The target is a leucine-rich repeat-containing protein from Peptostreptococcus.

Target sequence: MFVDFECENLKKAIIKNYKEKIDPNFDGVEVTPEMMEKFDLLDLNESDISSLKGIEYAKNLRHLYMAFNSINNIEPLKACQNLEKLDFHGNDVVDIWPLEGLRRLEFLNIANNRITDVMALNDIANIDAINIKGNTIENQLPLRHIRFVKK

Starting binder sequence: PLTAQEFLEVFEEVSLNADDENNEEARRQGRAIIAAAPPEVRPKMLMIFAAVLADDDDPLDRPLLREYRRRR

The predicted pose of the binder on its target:
Amino acid sequence: MFVDFECENLKKAIIKNYKEKIDPNFDGVEVTPEMMEKFDLLDLNESDISSLKGIEYAKNLRHLYMAFNSINNIEPLKACQNLEKLDFHGNDVVDIWPLEGLRRLEFLNIANNRITDVMALNDIANIDAINIKGNTIENQLPLRHIRFVKK
Amino acid sequence: PLTAQEFLEVFEEVSLNADDENNEEARRQGRAIIAAAPPEVRPKMLMIFAAVLADDDDPLDRPLLREYRRRR
């Protein structure tokens, strides 16, 4: 069974990461769920990605960098329960409720998106550093316990 | 000579006091502290640097950002 990516640029970036980080001799063009599960880190910065469909299979992912893409829907990240470092600055995200329950998050960069509501972060006690610059956050109370906040 | 914890405390103070008026100086100080610090505090410094000090357009910051993203 092959993972069905809606965005070809995501698939290409995944294969690039797989060759660089897991198997330099990989010469295939399809991605399996087992391949996705091997990732603990994905660098998807500046990859012209518009959809994250398929990333939900990366269940062991701890570090995810997706800066400077065209992402507006992060719902697939609900499945990535082990995320510790997440960066999607410079995208088009509005709704971050999919981050609710990601209790292992320590670092979060959501700068330069279209976010106004950060209540999803209220119960994520492990966040030590966050960048929210370039959004119009209406209520920052959910961030009150975070030591390093870039506004 | 500073202990590892003292390096971290100095770096954290620079990061907490950074603002739009002194951001270039704060980044320069941050880079210098990271370069001098013992390895056991470097991962924490890189995380804070990436979150609150770094500027993606500053070529002096890019090597540290790449290192941060490569660390497991």

Every structure described here, and every gain, loss or lack of change, is a computed estimate rather than a measurement.

What does R69L, in helix 4 of the binder, do to the starting design? It is expected to reduce affinity sharply. Arg69 forms a salt bridge with the target's Asp43 and lies against its Tyr65, whereas the leucine variant cannot be placed reliably on the target. The missing positive charge is a plausible cause, and the starting sequence remains the working design.

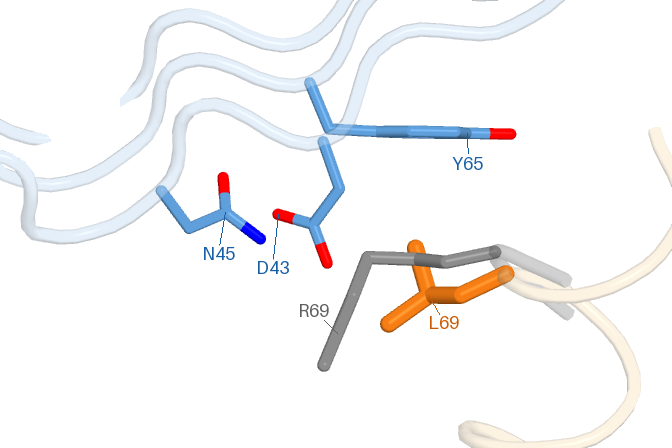
R69L is shown with the old side chain in gray, the new one in orange, and target residues Asp43, Asn45 and Tyr65 in blue. Here and below, any dashes link polar atoms that lie close in one sampled model; a bond that most other predictions lack is treated as absent in the text.

How does R71Q, in the binder's C-terminal tail, compare with the working design? This mutation is predicted to be highly beneficial and is carried forward. Arginine and glutamine both make a backbone hydrogen bond to the target's His63, so the contacts do not explain the gain. One possibility is that removing a positive charge eases repulsion from the target's nearby Lys85.

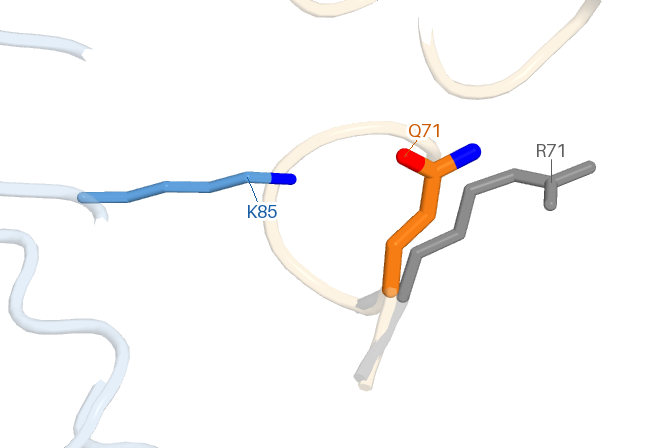
R71Q is shown beside the target's Lys85.

What follows from A51H, in the binder's helix 3? The predicted effect is strongly deleterious. Ala51 nestles against the target's Phe107 and Ala129 and makes a backbone hydrogen bond to its Asn131. With histidine, no dependable bound arrangement emerges, which suggests that the ring cannot fit where a methyl group does. Ala51 stays.

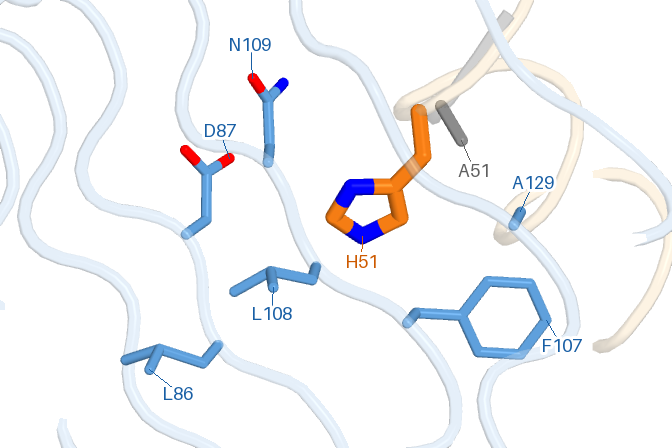
A51H is shown among target residues including Phe107, Asn109 and Ala129.

How does the binder respond to L16E, in helix 1? The step is predicted to be neutral. Leu16 rests on the target's Phe148. Glutamate preserves that contact and adds packing and a salt bridge with the target's Arg147, against which the binder's Glu12 now also packs. The cost of partly burying a charge may cancel these additions, and the working design keeps Leu16.

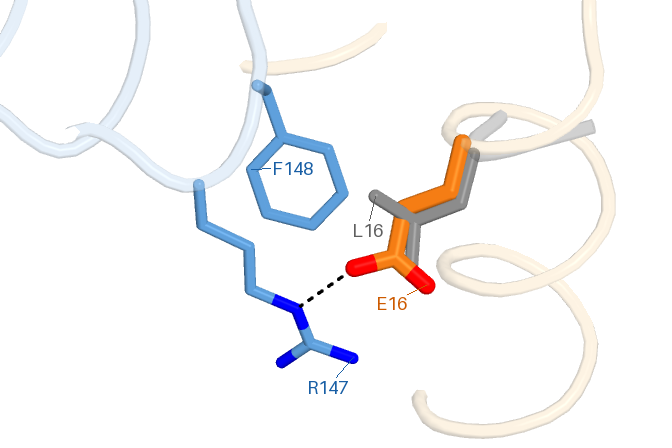
L16E is shown with the target's Arg147 and Phe148.

What happens when Q71W puts an aromatic ring in the binder's tail? A large reduction in affinity is expected, so Gln71 is retained. The backbone hydrogen bond to the target's His63 survives, but elsewhere the binder's Asp20 loses its salt bridge to the target's Lys133. The bulky indole may disturb how the binder sits, although the local contacts offer no clear explanation.

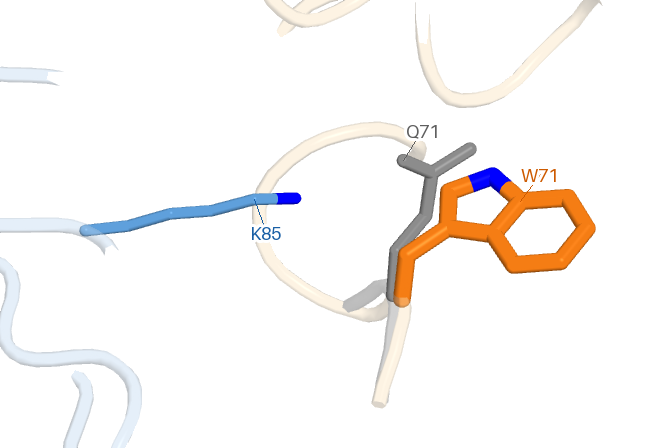
Q71W is shown near the target's Lys85.

What is the effect of Y68I, in the binder's helix 4? Predicted affinity is essentially unchanged, and Tyr68 stays. Tyrosine lies against the target's Tyr65, Lys85 and Phe107; isoleucine trades this packing for a backbone hydrogen bond to Tyr65. Meanwhile the binder's Glu21 replaces its Asp20 as the partner of the target's Lys133, and Asp20 settles against the target's Lys150 and Lys151. These adjustments may compensate for the missing ring.

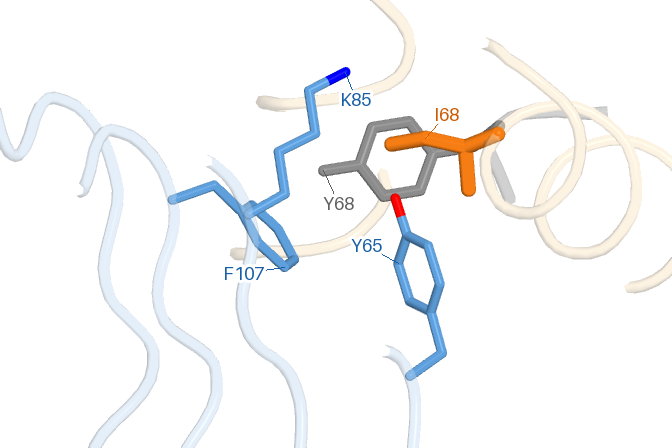
Y68I is shown with the target's Tyr65, Lys85 and Phe107.

Where does N23E, in the binder's helix 2, leave the design? It is expected to enhance affinity, and Glu23 joins the working design. Asn23 only grazes the target's Lys150, while glutamate forms salt bridges with both Lys133 and Lys150 of the target. A longer, negatively charged side chain appears well matched to this pair of lysines.

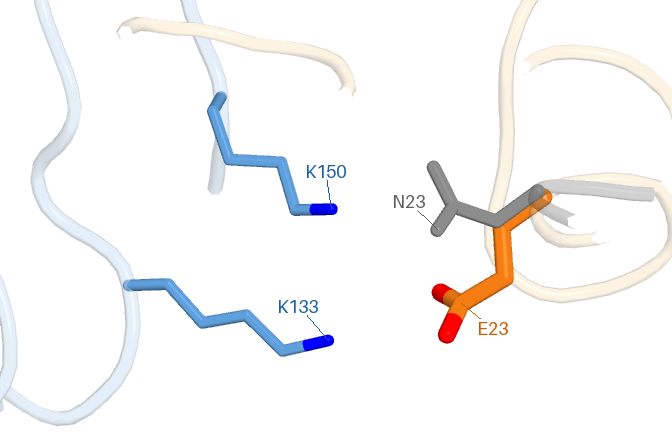
N23E is shown with the target's Lys133 and Lys150.

What comes of D56S, in the loop after the binder's helix 3? This step is predicted to be deleterious and is not kept. Asp56 leans on the target's Phe68 and hydrogen-bonds to its His89. Serine loses the hydrogen bond and merely brushes Phe68, probably because it is too short to engage both partners and lacks the carboxylate.

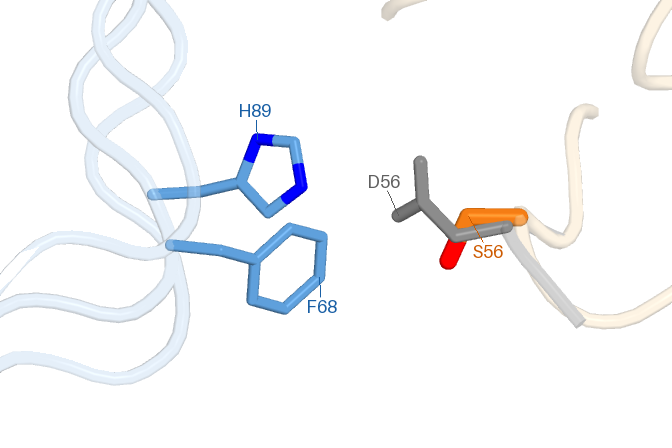
D56S is shown beside the target's Phe68 and His89.

How does I48Y, in the binder's helix 3, fare? It is expected to reduce affinity greatly, so Ile48 remains. Isoleucine sits against the target's Phe148. Tyrosine keeps that contact, reaches the target's Asp128 and Ala129, and hydrogen-bonds to Asp128. However, the binder's Ala51 parts from Ala129, and its Glu23 loses the salt bridge to the target's Lys150. The larger side chain seems to gain its own contacts at the expense of the surrounding fit.

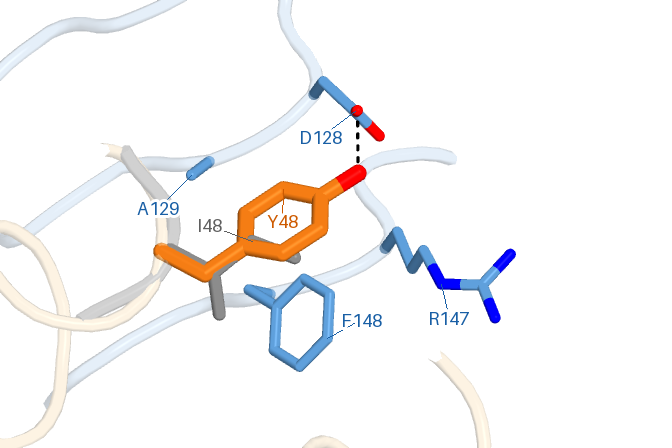
I48Y is shown with the target's Asp128, Ala129, Arg147 and Phe148.

What does A51W do in the same helix? The prediction is a steep loss of affinity, and alanine is kept. In place of alanine's compact contacts, tryptophan spreads across the target's Tyr65, Lys85 to Asp87, and Phe107 to Asn109, and the binder shifts. Its Ala54 and Arg72 find new contacts, but its Asp20, Glu23 and Lys44 lose their respective salt bridges to the target's Lys133, Lys150 and Asp128. As with histidine, the likely problem is too little room.

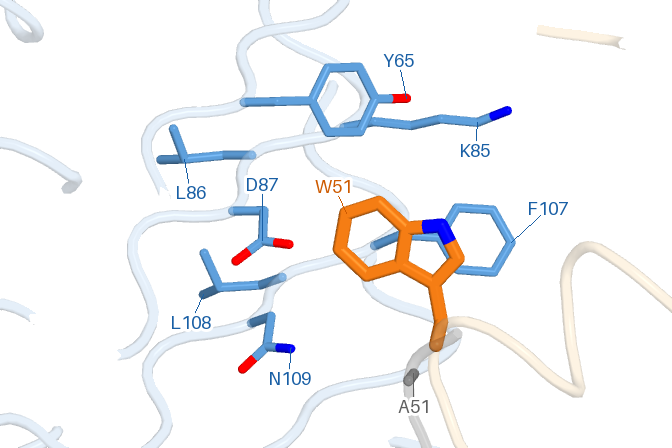
A51W is shown among target residues including Tyr65, Lys85, Asp87, Phe107 and Asn109.

What results when D56I places a branched hydrocarbon in the binder's loop after helix 3? The mutation is predicted to be severely deleterious and is set aside. Isoleucine still contacts the target's Phe68, but its side chain cannot reproduce aspartate's hydrogen bond to the target's His89. Packing alone appears to be a poor substitute for that polar interaction.

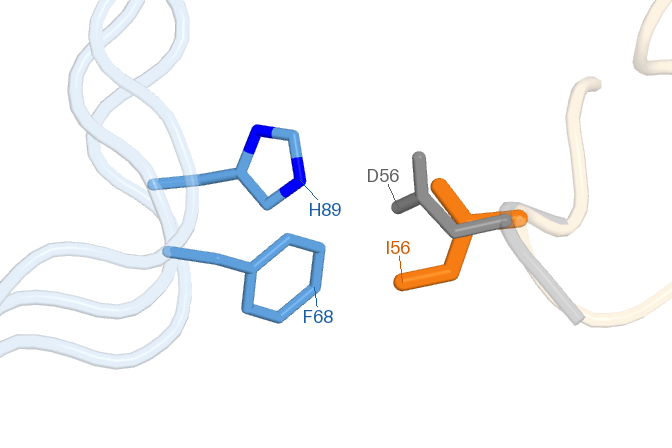
D56I is shown with the target's Phe68 and His89.

How does R72D, at the binder's C-terminus, affect the design? Affinity is expected to fall substantially, and Arg72 stays. Arginine forms a salt bridge with the target's Asp40, touches its Leu41 and makes a backbone hydrogen bond to its Arg62. Aspartate holds no lasting contact with the target, presumably because reversing the charge turns attraction to Asp40 into repulsion.

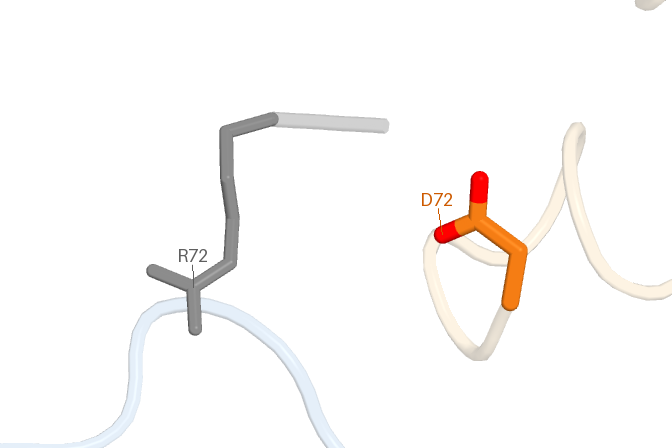
R72D is shown with the old binder overlaid on the new pose and no target residue near enough to draw.

What about A50V, in the binder's helix 3? A neutral effect is predicted. Alanine and valine both rest against the target's Phe107, so there seems to be room for a slightly larger side chain, though it finds no additional partner. The working design continues with Ala50.

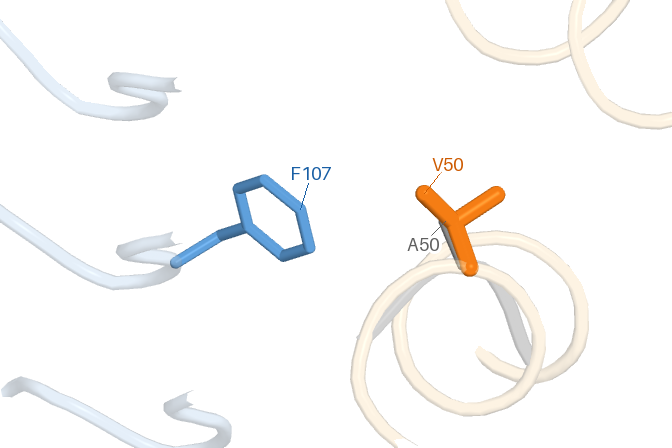
A50V is shown next to the target's Phe107.

How does R69F play out in the binder's helix 4? It is predicted to be strongly deleterious, leaving Arg69 in place. Phenylalanine maintains contact with the target's Tyr65 but gives up the salt bridge to its Asp43. The binder also loses Glu23's salt bridge to the target's Lys150 and Ala51's packing on the target's Ala129. Together with R69L, this suggests that a hydrophobic side chain cannot stand in for the charge.

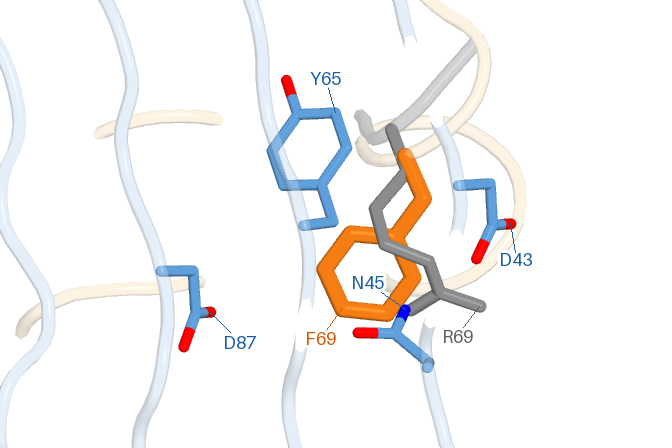
R69F is shown with the target's Asp43, Asn45, Tyr65 and Asp87.

What happens when D56N exchanges the binder's loop carboxylate for an amide? The exchange is expected to reduce affinity, so Asp56 is retained. Despite its similar size, asparagine loses the packing on the target's Phe68 and keeps only a faint contact with its His89. All three replacements at this position lose the hydrogen bond, which points to a role for the negative charge in holding it.

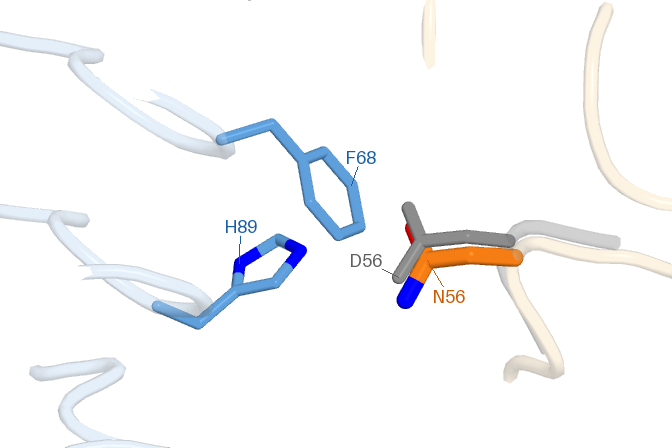
D56N is shown alongside the target's Phe68 and His89.

How does Q71L, in the binder's tail, turn out? The predicted outcome is neutral, and Gln71 stays. Leucine makes the same backbone hydrogen bond to the target's His63 as every other residue tried here. Since leucine and glutamine both outrank arginine and tryptophan, the position may simply prefer an uncharged side chain of moderate size.

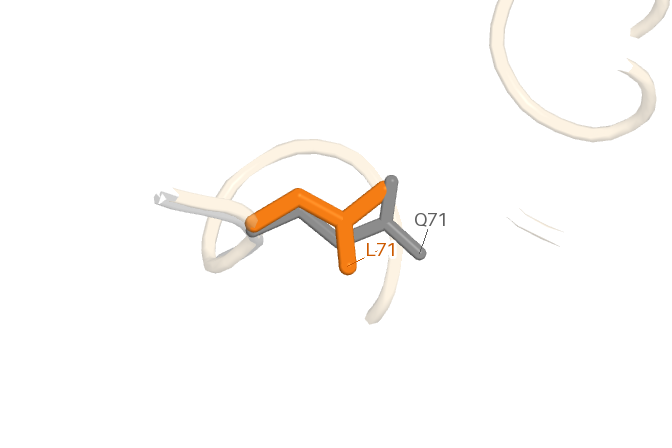
Q71L is shown with no target residue close enough to be drawn.

What does D20E do in the loop after the binder's helix 1? It is expected to leave affinity about the same, and Asp20 is kept. Aspartate forms a salt bridge with the target's Lys133, while glutamate has no persistent target partner. That bridge may contribute little here, perhaps because the binder's Glu23 also pairs with Lys133.

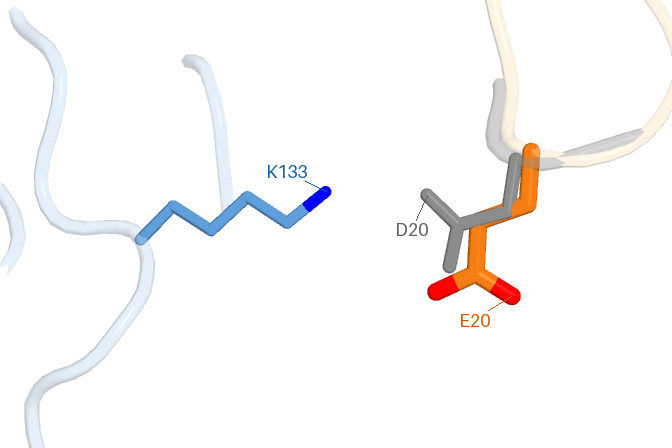
D20E is shown with the target's Lys133.

What is the result of Y68F, which removes a hydroxyl group from the binder's helix 4? This step is predicted to be beneficial and enters the working design. Like tyrosine, phenylalanine lies against the target's Tyr65, Lys85 and Phe107, and the binder's Met47 gains a contact with the target's Glu106. A plausible reading is that the ring packs usefully while the hydroxyl carries a cost. That would also fit the neutral result for isoleucine, which removes both.

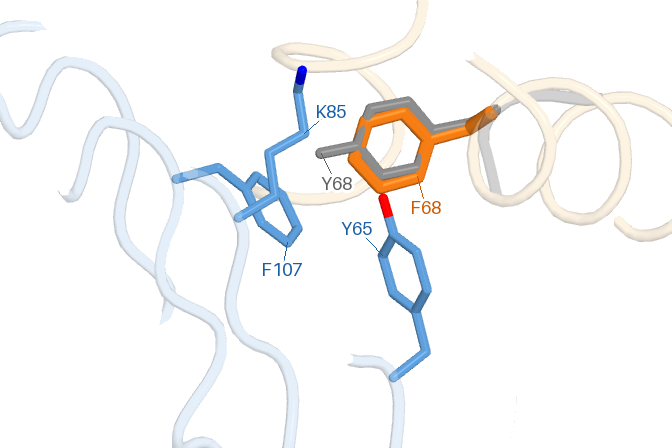
Y68F is shown with the target's Tyr65, Lys85 and Phe107.

The best design overall is N23E/Y68F/R71Q. Together these mutations are expected to enhance affinity greatly over the start, and the interface is modelled with confidence.

Final binder sequence: PLTAQEFLEVFEEVSLNADDENEEEARRQGRAIIAAAPPEVRPKMLMIFAAVLADDDDPLDRPLLREFRRQR

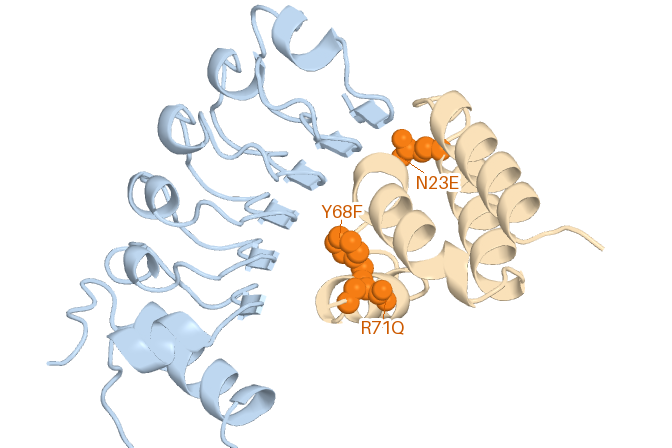
The whole final complex is shown with the target in pale blue, the binder in pale orange, and the side chains that differ from the start as orange spheres.

Against this target, the predictions favor a close-fitting helix 3 flanked by well-matched charges. Binder position 51 does best with a tiny side chain against the target's Phe107 and Ala129, and position 48 prefers isoleucine to tyrosine against the target's Phe148. The binder's Arg69 and Arg72 are favored opposite the target's Asp43 and Asp40, as is its Asp56 beside the target's His89.

The predictions also favor phenylalanine at binder position 68 and an uncharged, medium-sized residue at 71. Glutamate is preferred at 23, near the target's lysines, although its salt bridges are not among the contacts in the final model. Binder positions 16, 20 and 50 tolerate the mutations tried without benefiting from them.

The changes to avoid, by these predictions, are bulky rings at binder positions 48, 51 and 71, and removal or reversal of the charges at 56, 69 and 72. Extra contacts alone do not imply higher predicted affinity, especially when they displace existing ones.